# Side-chain replacements in a nanobody modelled against a bacterial aldolase

The target was a protein annotated as an aldolase from unclassified Alphaproteobacteria, possibly a single domain of it. The site was a mostly helical surface mixing hydrophobic and charged side chains.

Target sequence: MNGFTRRERAFEAKFLHDEELKFRINTKRNHLFGLWAAGLLGYKSEKAERYIAEVILADCQKTHEDDVLHKVLRDLKAAKIKISEHRIRKELGKCWEAACEMVMNDKEL

Starting binder, a 114-residue nanobody: DVQLQESGGGLVQAGGSLRLSCAASGSTSIFIYQGWWRQAPGKEREFVARIIASAYTKLADSVKGRFTISIDSAENTLALQMNRLKPEDTAVYYCFADGFNRYWGQGTQVTVSS

Modelled complex:
């Protein structure tokens, strides 16, 4: 068993029992996802940063209509960006994987 | 580079109160989250509280009802109001601010005597 596999299992065990680790991973995912969506919307600089904050806040609000995917889908549709929901879900999954790797490699969890 | 500085720590008797503050300086960055962690000697660092966009808060179960986290709008500084302090609250308290990267303060000691 290599060190990667043991580290991965230790991370998964800690993830199940650490609410703030879950929060940090989800937050980083939403940051990456919001950045991607802001790029499609043509937002730059401060406007992109404000949009990213909106995406993260959508995940923090506890309502059925405020999840991250639905917010981004609505925003892209309103801006007449032609992109399928399947492609948006795929990007969210990529952002999740990237967020997990970033948090796993961060020594200051 | 962002620098965070805590203030307001000190020695207090059990049942007492303290108010911690955290000021940020340096490069401009978006801070979506700000909060506090603490570390007692020989123990792992433990989450205390966070605030998102000056409104949405979460506190650790061990401090709910006793601690309040807020942003001082006049000074734009992070604050932690700590009431009904217990000896178990003794720790170094660190503020953090999270943009794309997370930044930490140097810590301020809080000591609660019985």
């Amino acid at each position: 068993m290599n060190g990667f596999t043991r580290r991965e299992r230790a991370f998964e065990a800690k993830f199940l029992h650490d609410e703030e680790l879950k929060f940090r991973i989800n937050t980083k995912r939403n940051h990456l996802f919001g950045l991607w969506a802001a790029g499609l919307l043509g937002y730059k600089s401060e406007k992109a940063e404000r949009y990213i904050a909106e995406v993260i806040l959508a995940d923090c609000q506890k309502t059925h209509e405020d999840d991250v995917l639905h917010k981004v889908l609505r925003d892209l549709k309103a801006a007449k960006i032609k992109i399928s929901e399947h492609r948006i879900r795929k990007e969210l999954g990529k952002c999740w994987e990237a967020a997990c790797e970033m948090v796993m490699n961060d020594k200051e969890l | 580079d962002v620098q965070l500085q805590e203030s307001g720590g000190g020695l207090v008797q059990a049942g007492g109160s303290l108010r911690l503050s955290c000021a940020a300086s340096g490069s401009t960055s978006i801070f979506i989250y700000q909060g506090w962690w603490r570390q007692a000697p020989g123990k792992e660092r433990e989450f205390v509280a966070r605030i998102i966009a000056s409104a949405y808060t979460k506190l650790a179960d061990s401090v709910k009802g006793r601690f309040t986290i807020s942003i001082d709008s006049a000074e734009n500084t992070l604050a932690l109001q700590m009431n009904r302090l217990k000896p178990e609250d003794t720790a170094v308290y660190y503020c953090f601010a999270d943009g794309f990267n997370r930044y930490w303060g140097q810590g301020t000691q809080v000591t609660v005597s019985s």

Residues are numbered sequentially along each chain, not by an antibody scheme. All structures and binding changes described here were computed, and none was observed experimentally. Each candidate carried replacements in the binder and was compared with the working design, the best obtained up to that point.

## 1. Positions 32 and 58

Ile32 to Lys with Lys58 to Arg presumably made the binder inferior to the working design, and both were discarded. In CDR1, Ile32 had rested against the target's Ala53 and Ile56, while Lys58 in CDR2 had only grazed its Glu19 and Glu20. The candidate could not be placed reliably. A charge may have suited that hydrophobic patch poorly, but the two effects could not be separated.

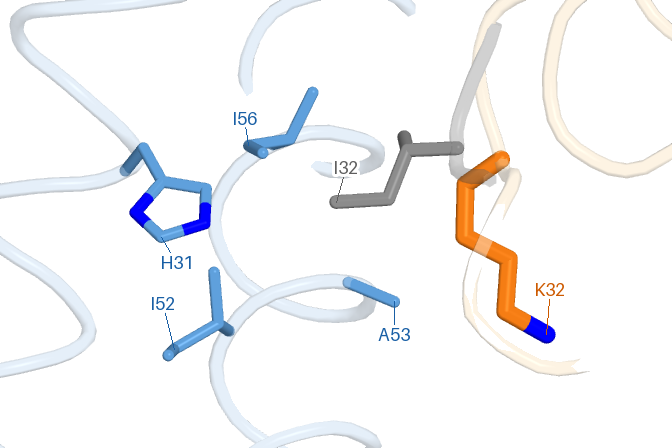
Ile32 to Lys, overlaid on the earlier design's pose, with the old side chain gray, the new one orange and the target's His31, Ile52, Ala53 and Ile56 blue. Here and below, any dashes link polar atoms that lie close in one sampled model; only those that persist from model to model count as bonds in the text.

## 2. Positions 100 and 102

Phe100 to Tyr with Arg102 to Lys, both in CDR3, was a predicted regression and was dropped. Phe100 had contacted the target's His31, Leu32 and Met102, with a backbone hydrogen bond to Lys28. Arg102 had lain against the similarly charged target Arg24. Burying a tyrosine hydroxyl may have been costly, although no dependable pose emerged to support this.

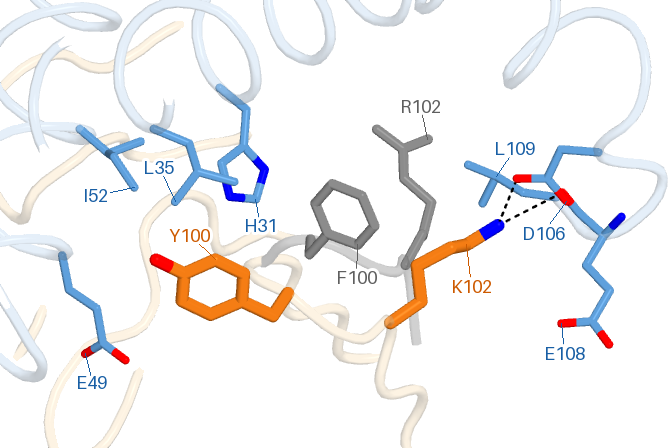
Phe100 to Tyr and Arg102 to Lys, with target residues including His31, Leu35, Asp106 and Glu108.

## 3. Positions 33 and 58

The candidate with Tyr33 to Val and Lys58 to Gln was expected to bind more strongly and became the working design. Valine kept the tyrosine's contact with target Phe23 but no longer reached Thr27, and Gln58 brushed Phe23. Binder Ala55 met target Leu57, while framework residues Phe47 and Trp104 left target Glu20 and Glu108. A smaller residue 33 may have let the loops settle better, though neither replacement was tested alone.

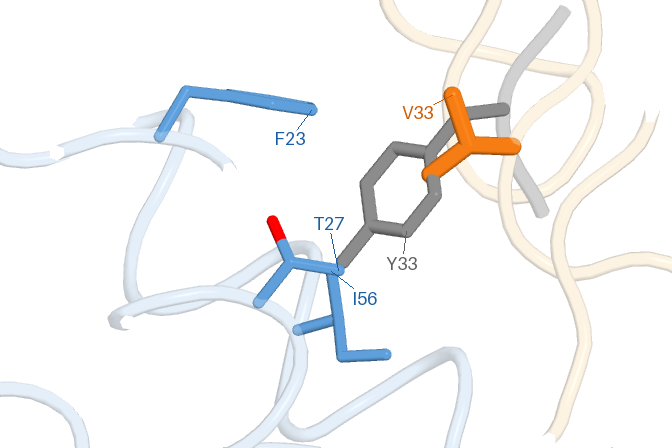
Tyr33 to Val beside the target's Phe23, Thr27 and Ile56.

## 4. Position 100

Phe100 to Trp raised the predicted affinity and was retained. In the working design, the phenylalanine touched only target His31, besides its backbone hydrogen bond to Lys28. Tryptophan lost that bond but spread across His31, Leu32 and Leu35. The larger ring probably buried more of this hydrophobic surface.

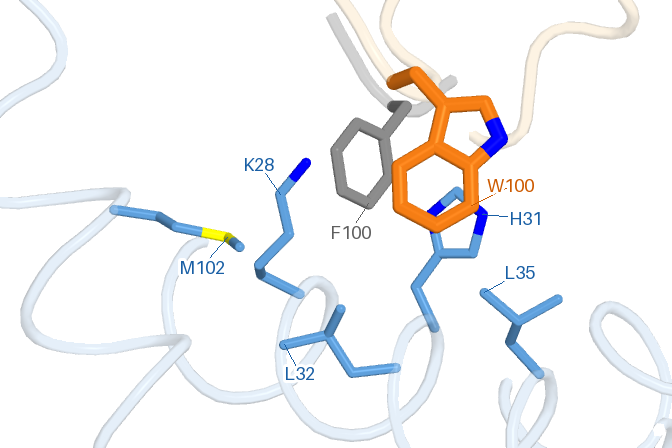
Phe100 to Trp with the target's Lys28, His31, Leu32, Leu35 and Met102.

## 5. Positions 56 and 99

With Tyr56 to Gly and Gly99 to Arg, predicted binding became far worse, and the pair was rejected. Tyr56 in CDR2 had lain against target Cys60 and hydrogen-bonded to its backbone, while the backbone of Gly99 in CDR3 had bonded to target Lys28. No trustworthy pose remained. Removing the tyrosine side chain was a plausible cause, but an unproven one.

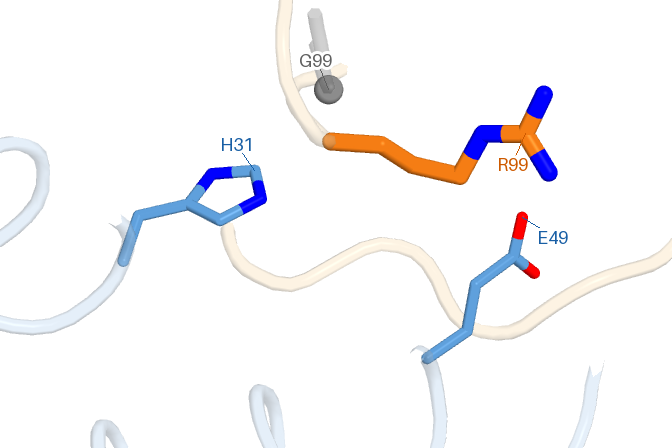
Gly99 to Arg near the target's His31 and Glu49.

## 6. Position 98

Asp98 to Glu, in CDR3, presumably made the binder superior to the working design and was carried forward. Aspartate had made no lasting contact, whereas glutamate just reached target Lys28, and binder Gly99 lost its hydrogen bond to that lysine. The longer side chain may have brought negative charge nearer the positive one, although so light a contact explained the gain only partly.

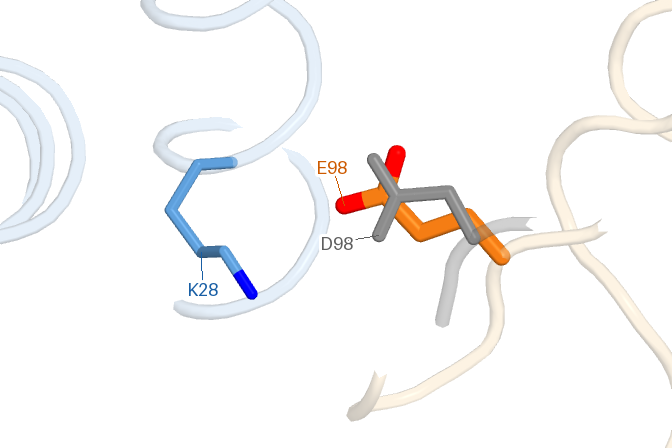
Asp98 to Glu beside the target's Lys28.

## 7. Position 58

Gln58 to Met was a computed step backwards, so glutamine stayed. Both side chains merely skimmed target Phe23, and the added hydrophobicity found no new partner. Elsewhere, binder Ile32 left target His31, and Trp100 exchanged target Leu35 for Met102. These small shifts did not clearly account for the loss.

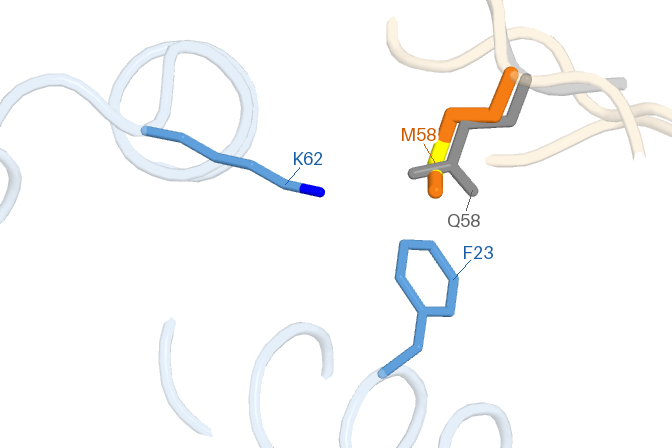
Gln58 to Met near the target's Phe23 and Lys62.

## 8. Position 32

The Ile32 to Val candidate was expected to bind on par with the working design and was not adopted. Isoleucine had touched target His31 and Ile56, and valine kept only Ile56. Binder Trp100 again traded Leu35 for Met102. A shorter branched side chain apparently sufficed while it preserved the hydrophobic contact with Ile56.

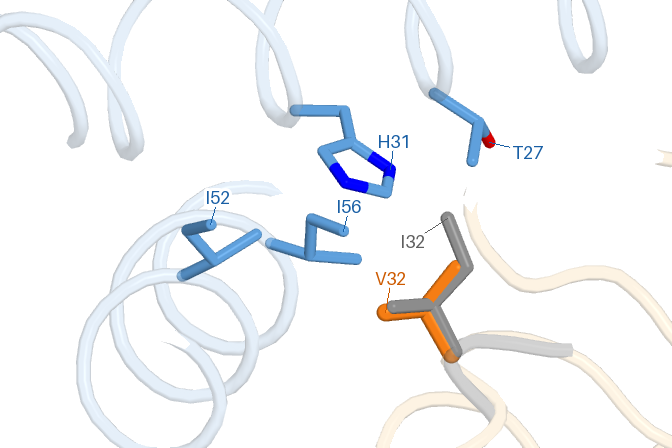
Ile32 to Val with the target's Thr27, His31, Ile52 and Ile56.

## 9. Position 30

Ile30 to Ser, in CDR1, left predicted affinity essentially unchanged, and isoleucine was kept. It had leaned on target Glu49, which serine scarcely reached. Contact between a hydrocarbon side chain and this charged residue was probably worth little.

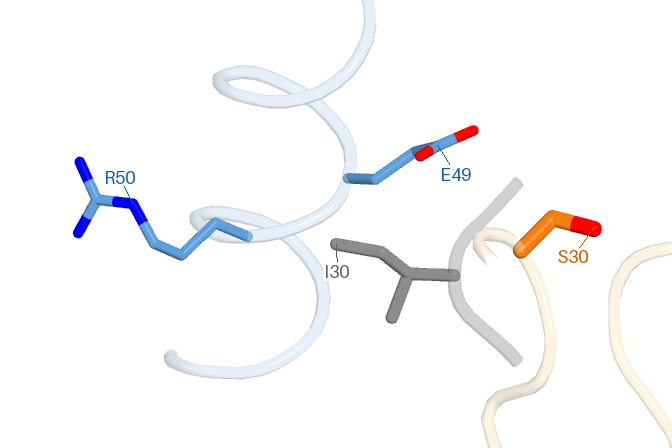
Ile30 to Ser near the target's Glu49 and Arg50.

## 10. Position 30

As for Ile30 to Leu, modelled binding stayed about where it was, as did the working design. Leucine has the size of isoleucine but branches differently, and it loosened the contact with target Glu49. As with serine, this seemed to cost nothing, suggesting that shape mattered little here.

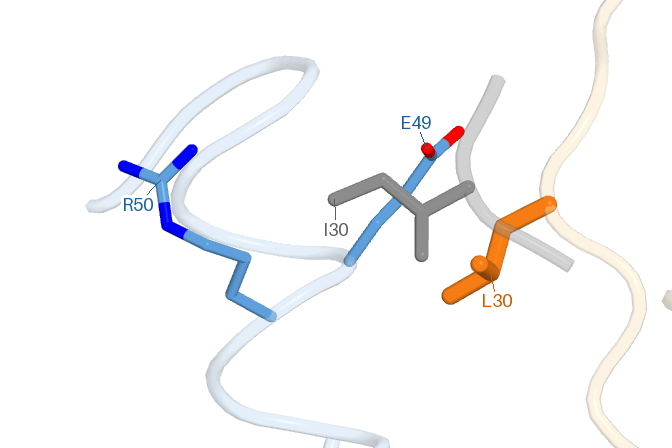
Ile30 to Leu beside the target's Glu49 and Arg50.

## 11. Position 29

Ser29 to Tyr, in CDR1, presumably left the binder inferior to the working design and was set aside. Neither residue engaged the target consistently. The binder's framework Trp37 lost target Leu109, and Trp100 lost Leu35. The bulky ring may have disturbed the binder's seating indirectly, since local contacts offered no explanation.

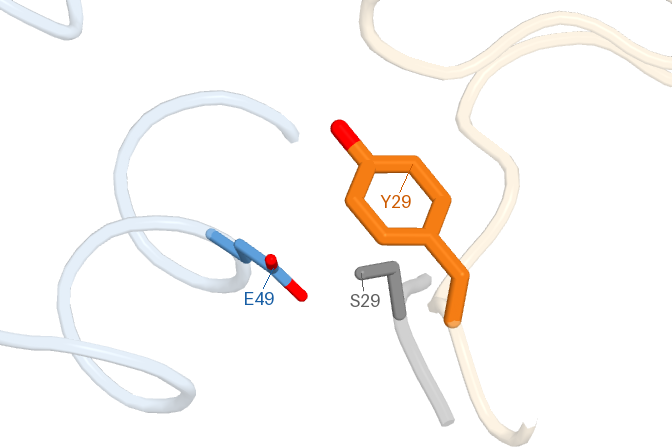
Ser29 to Tyr, shown with the target's Glu49.

## 12. Positions 53, 55 and 99

Ala53 to Val, Ala55 to Val and Gly99 to Arg together gave a predicted improvement, and all were adopted. In CDR2, Val53 added target Ile56 to existing contacts with target Ala53 and Leu57, while Val55 stayed on Leu57. Where glycine had grazed target His31, Arg99 lay against it and formed a salt bridge with Glu49.

The pose also shifted. The binder's Trp37, Arg45 and Arg102 released target Leu109. New salt bridges joined binder Glu98 to target Arg24 and binder Arg102 to target Glu20, although Glu98 also approached the like-charged Asp106. Fuller packing and better charge pairing may both have contributed, and no single replacement could be credited. Arg99 was tolerated here, which pointed towards the loss of Tyr56 in candidate 5, albeit in a different background.

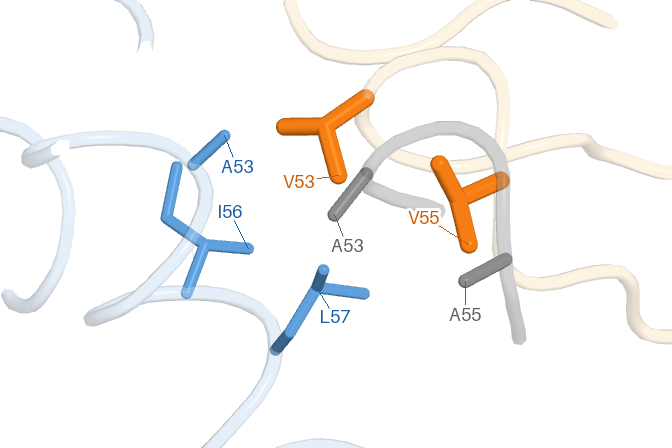
Ala53 to Val and Ala55 to Val in the binder, facing the target's Ala53, Ile56 and Leu57.

## 13. Positions 30 and 100

The candidate with Ile30 to Leu and Trp100 to Pro was expected to bind far more weakly and was discarded. Leu30 lost touch with target Glu49. Trp100 had by then covered target His31, Leu32, Leu35 and Met102, with a backbone hydrogen bond to Lys28, whereas proline only grazed Lys28. Binder Glu98 also lost a salt bridge to Lys28, and Arg99 left His31. Since Leu30 alone had earlier been neutral, the small, rigid proline was the likelier cause.

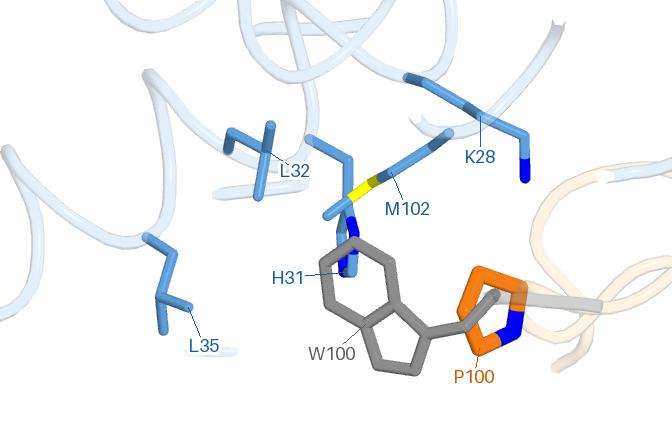
Trp100 to Pro with the target's Lys28, His31, Leu32, Leu35 and Met102.

## 14. Position 30

Ile30 to Arg kept predicted affinity about the same and was not carried forward. Arginine preserved the contact with target Glu49 and added a salt bridge to Glu46. At this apparently peripheral position, competition from water may have offset the value of the charge pair.

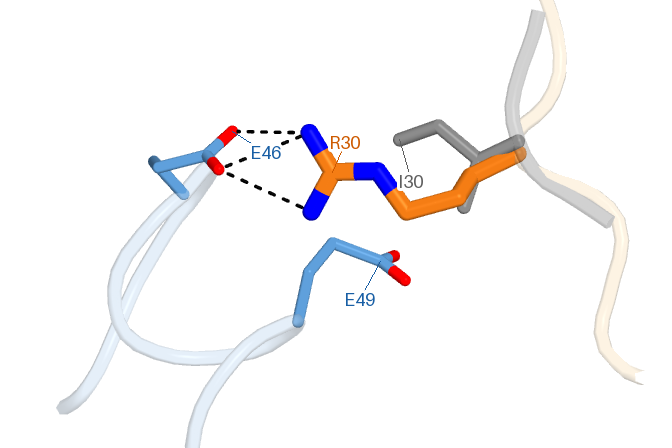
Ile30 to Arg beside the target's Glu46 and Glu49.

## 15. Position 32

With Ile32 to Ser, computed binding worsened, and isoleucine remained. Serine hydrogen-bonded to target His31 in place of nonpolar contacts with His31 and Ile56. Binder Trp37 gained target His17, and Glu98 moved away from Asp106, but these changes evidently did not compensate. Given that valine had been tolerated, hydrophobic cover of Ile56 was probably what mattered.

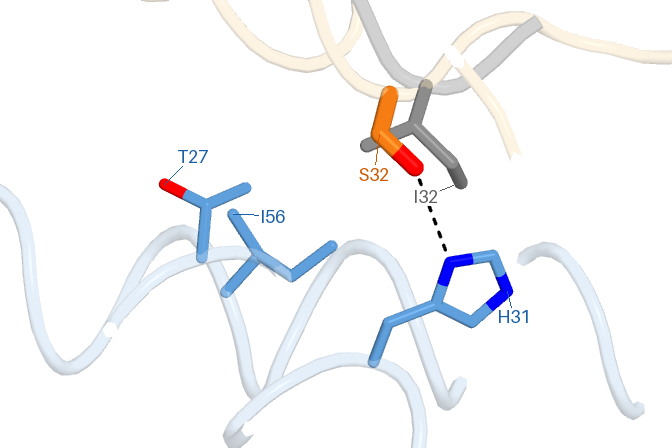
Ile32 to Ser with the target's Thr27, His31 and Ile56.

## 16. Positions 98 and 100

Glu98 to Gln with Trp100 to Leu presumably made the binder far inferior to the working design, and both were rejected. Neutral glutamine gave up salt bridges to target Arg24 and Lys28, only brushing Thr27. Leucine retained Lys28 and His31 but missed Leu32, Leu35 and Met102. As the pose shifted, binder Arg99 and Arg102 lost their salt bridges, while Ser29 gained a hydrogen bond to target Glu49. Lost charge and lost bulk could each have contributed.

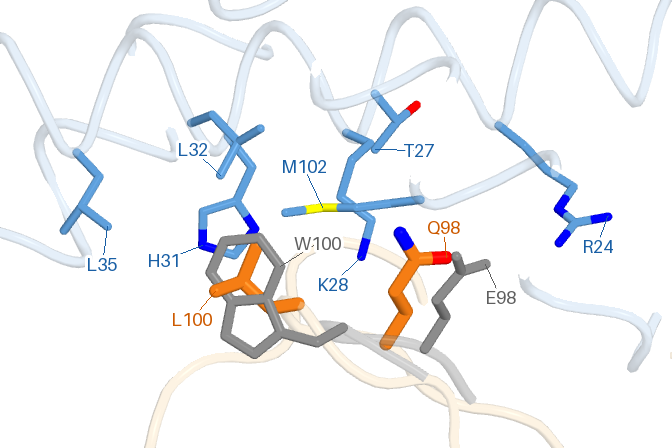
Trp100 to Leu and Glu98 to Gln, with target residues including Arg24, Lys28, His31, Leu32 and Leu35.

## The final design and the preferences of the target

Candidate 12 was the best overall, with a confidently modelled interface and predicted binding far better than at the start. It carried Val33, Val53, Val55, Gln58, Glu98, Arg99 and Trp100.

Final sequence: DVQLQESGGGLVQAGGSLRLSCAASGSTSIFIVQGWWRQAPGKEREFVARIIVSVYTQLADSVKGRFTISIDSAENTLALQMNRLKPEDTAVYYCFAERWNRYWGQGTQVTVSS

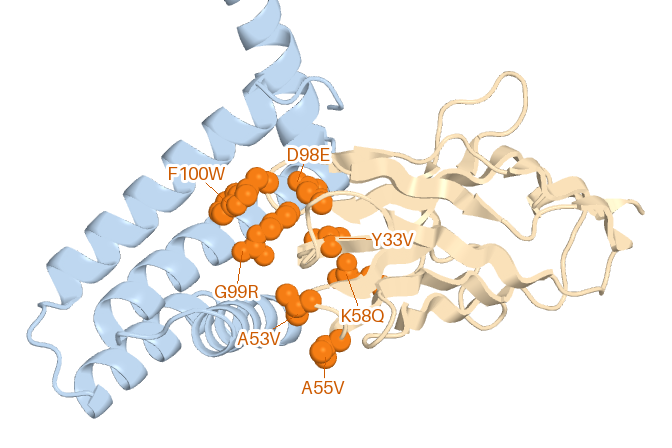
The final complex, with the target pale blue, the binder pale orange and side chains differing from the start as orange spheres.

The predictions favored a large aromatic residue at binder position 100, with tryptophan covering target His31, Leu32, Leu35 and Met102, and a branched hydrophobic residue at 32 against Ile56. Glutamate was preferred to aspartate at 98, facing target Arg24 and Lys28.

Support for the remaining contacts came from combined replacements or the structure alone. These were valines at 53 and 55 on target Leu57, Val33 and Ile52 on Phe23, and Tyr56 on Cys60. Around them, binder Arg99 paired with target Glu49, and Arg50 and Arg102 with Glu20.

Position 30 accepted varied side chains without predicted benefit. The predictions disfavored serine at 32, tyrosine at 29 and methionine at 58. With less certainty, because other replacements accompanied them, they also argued against lysine at 32, glycine at 56, a neutral residue at 98, and tyrosine, leucine or proline at 100.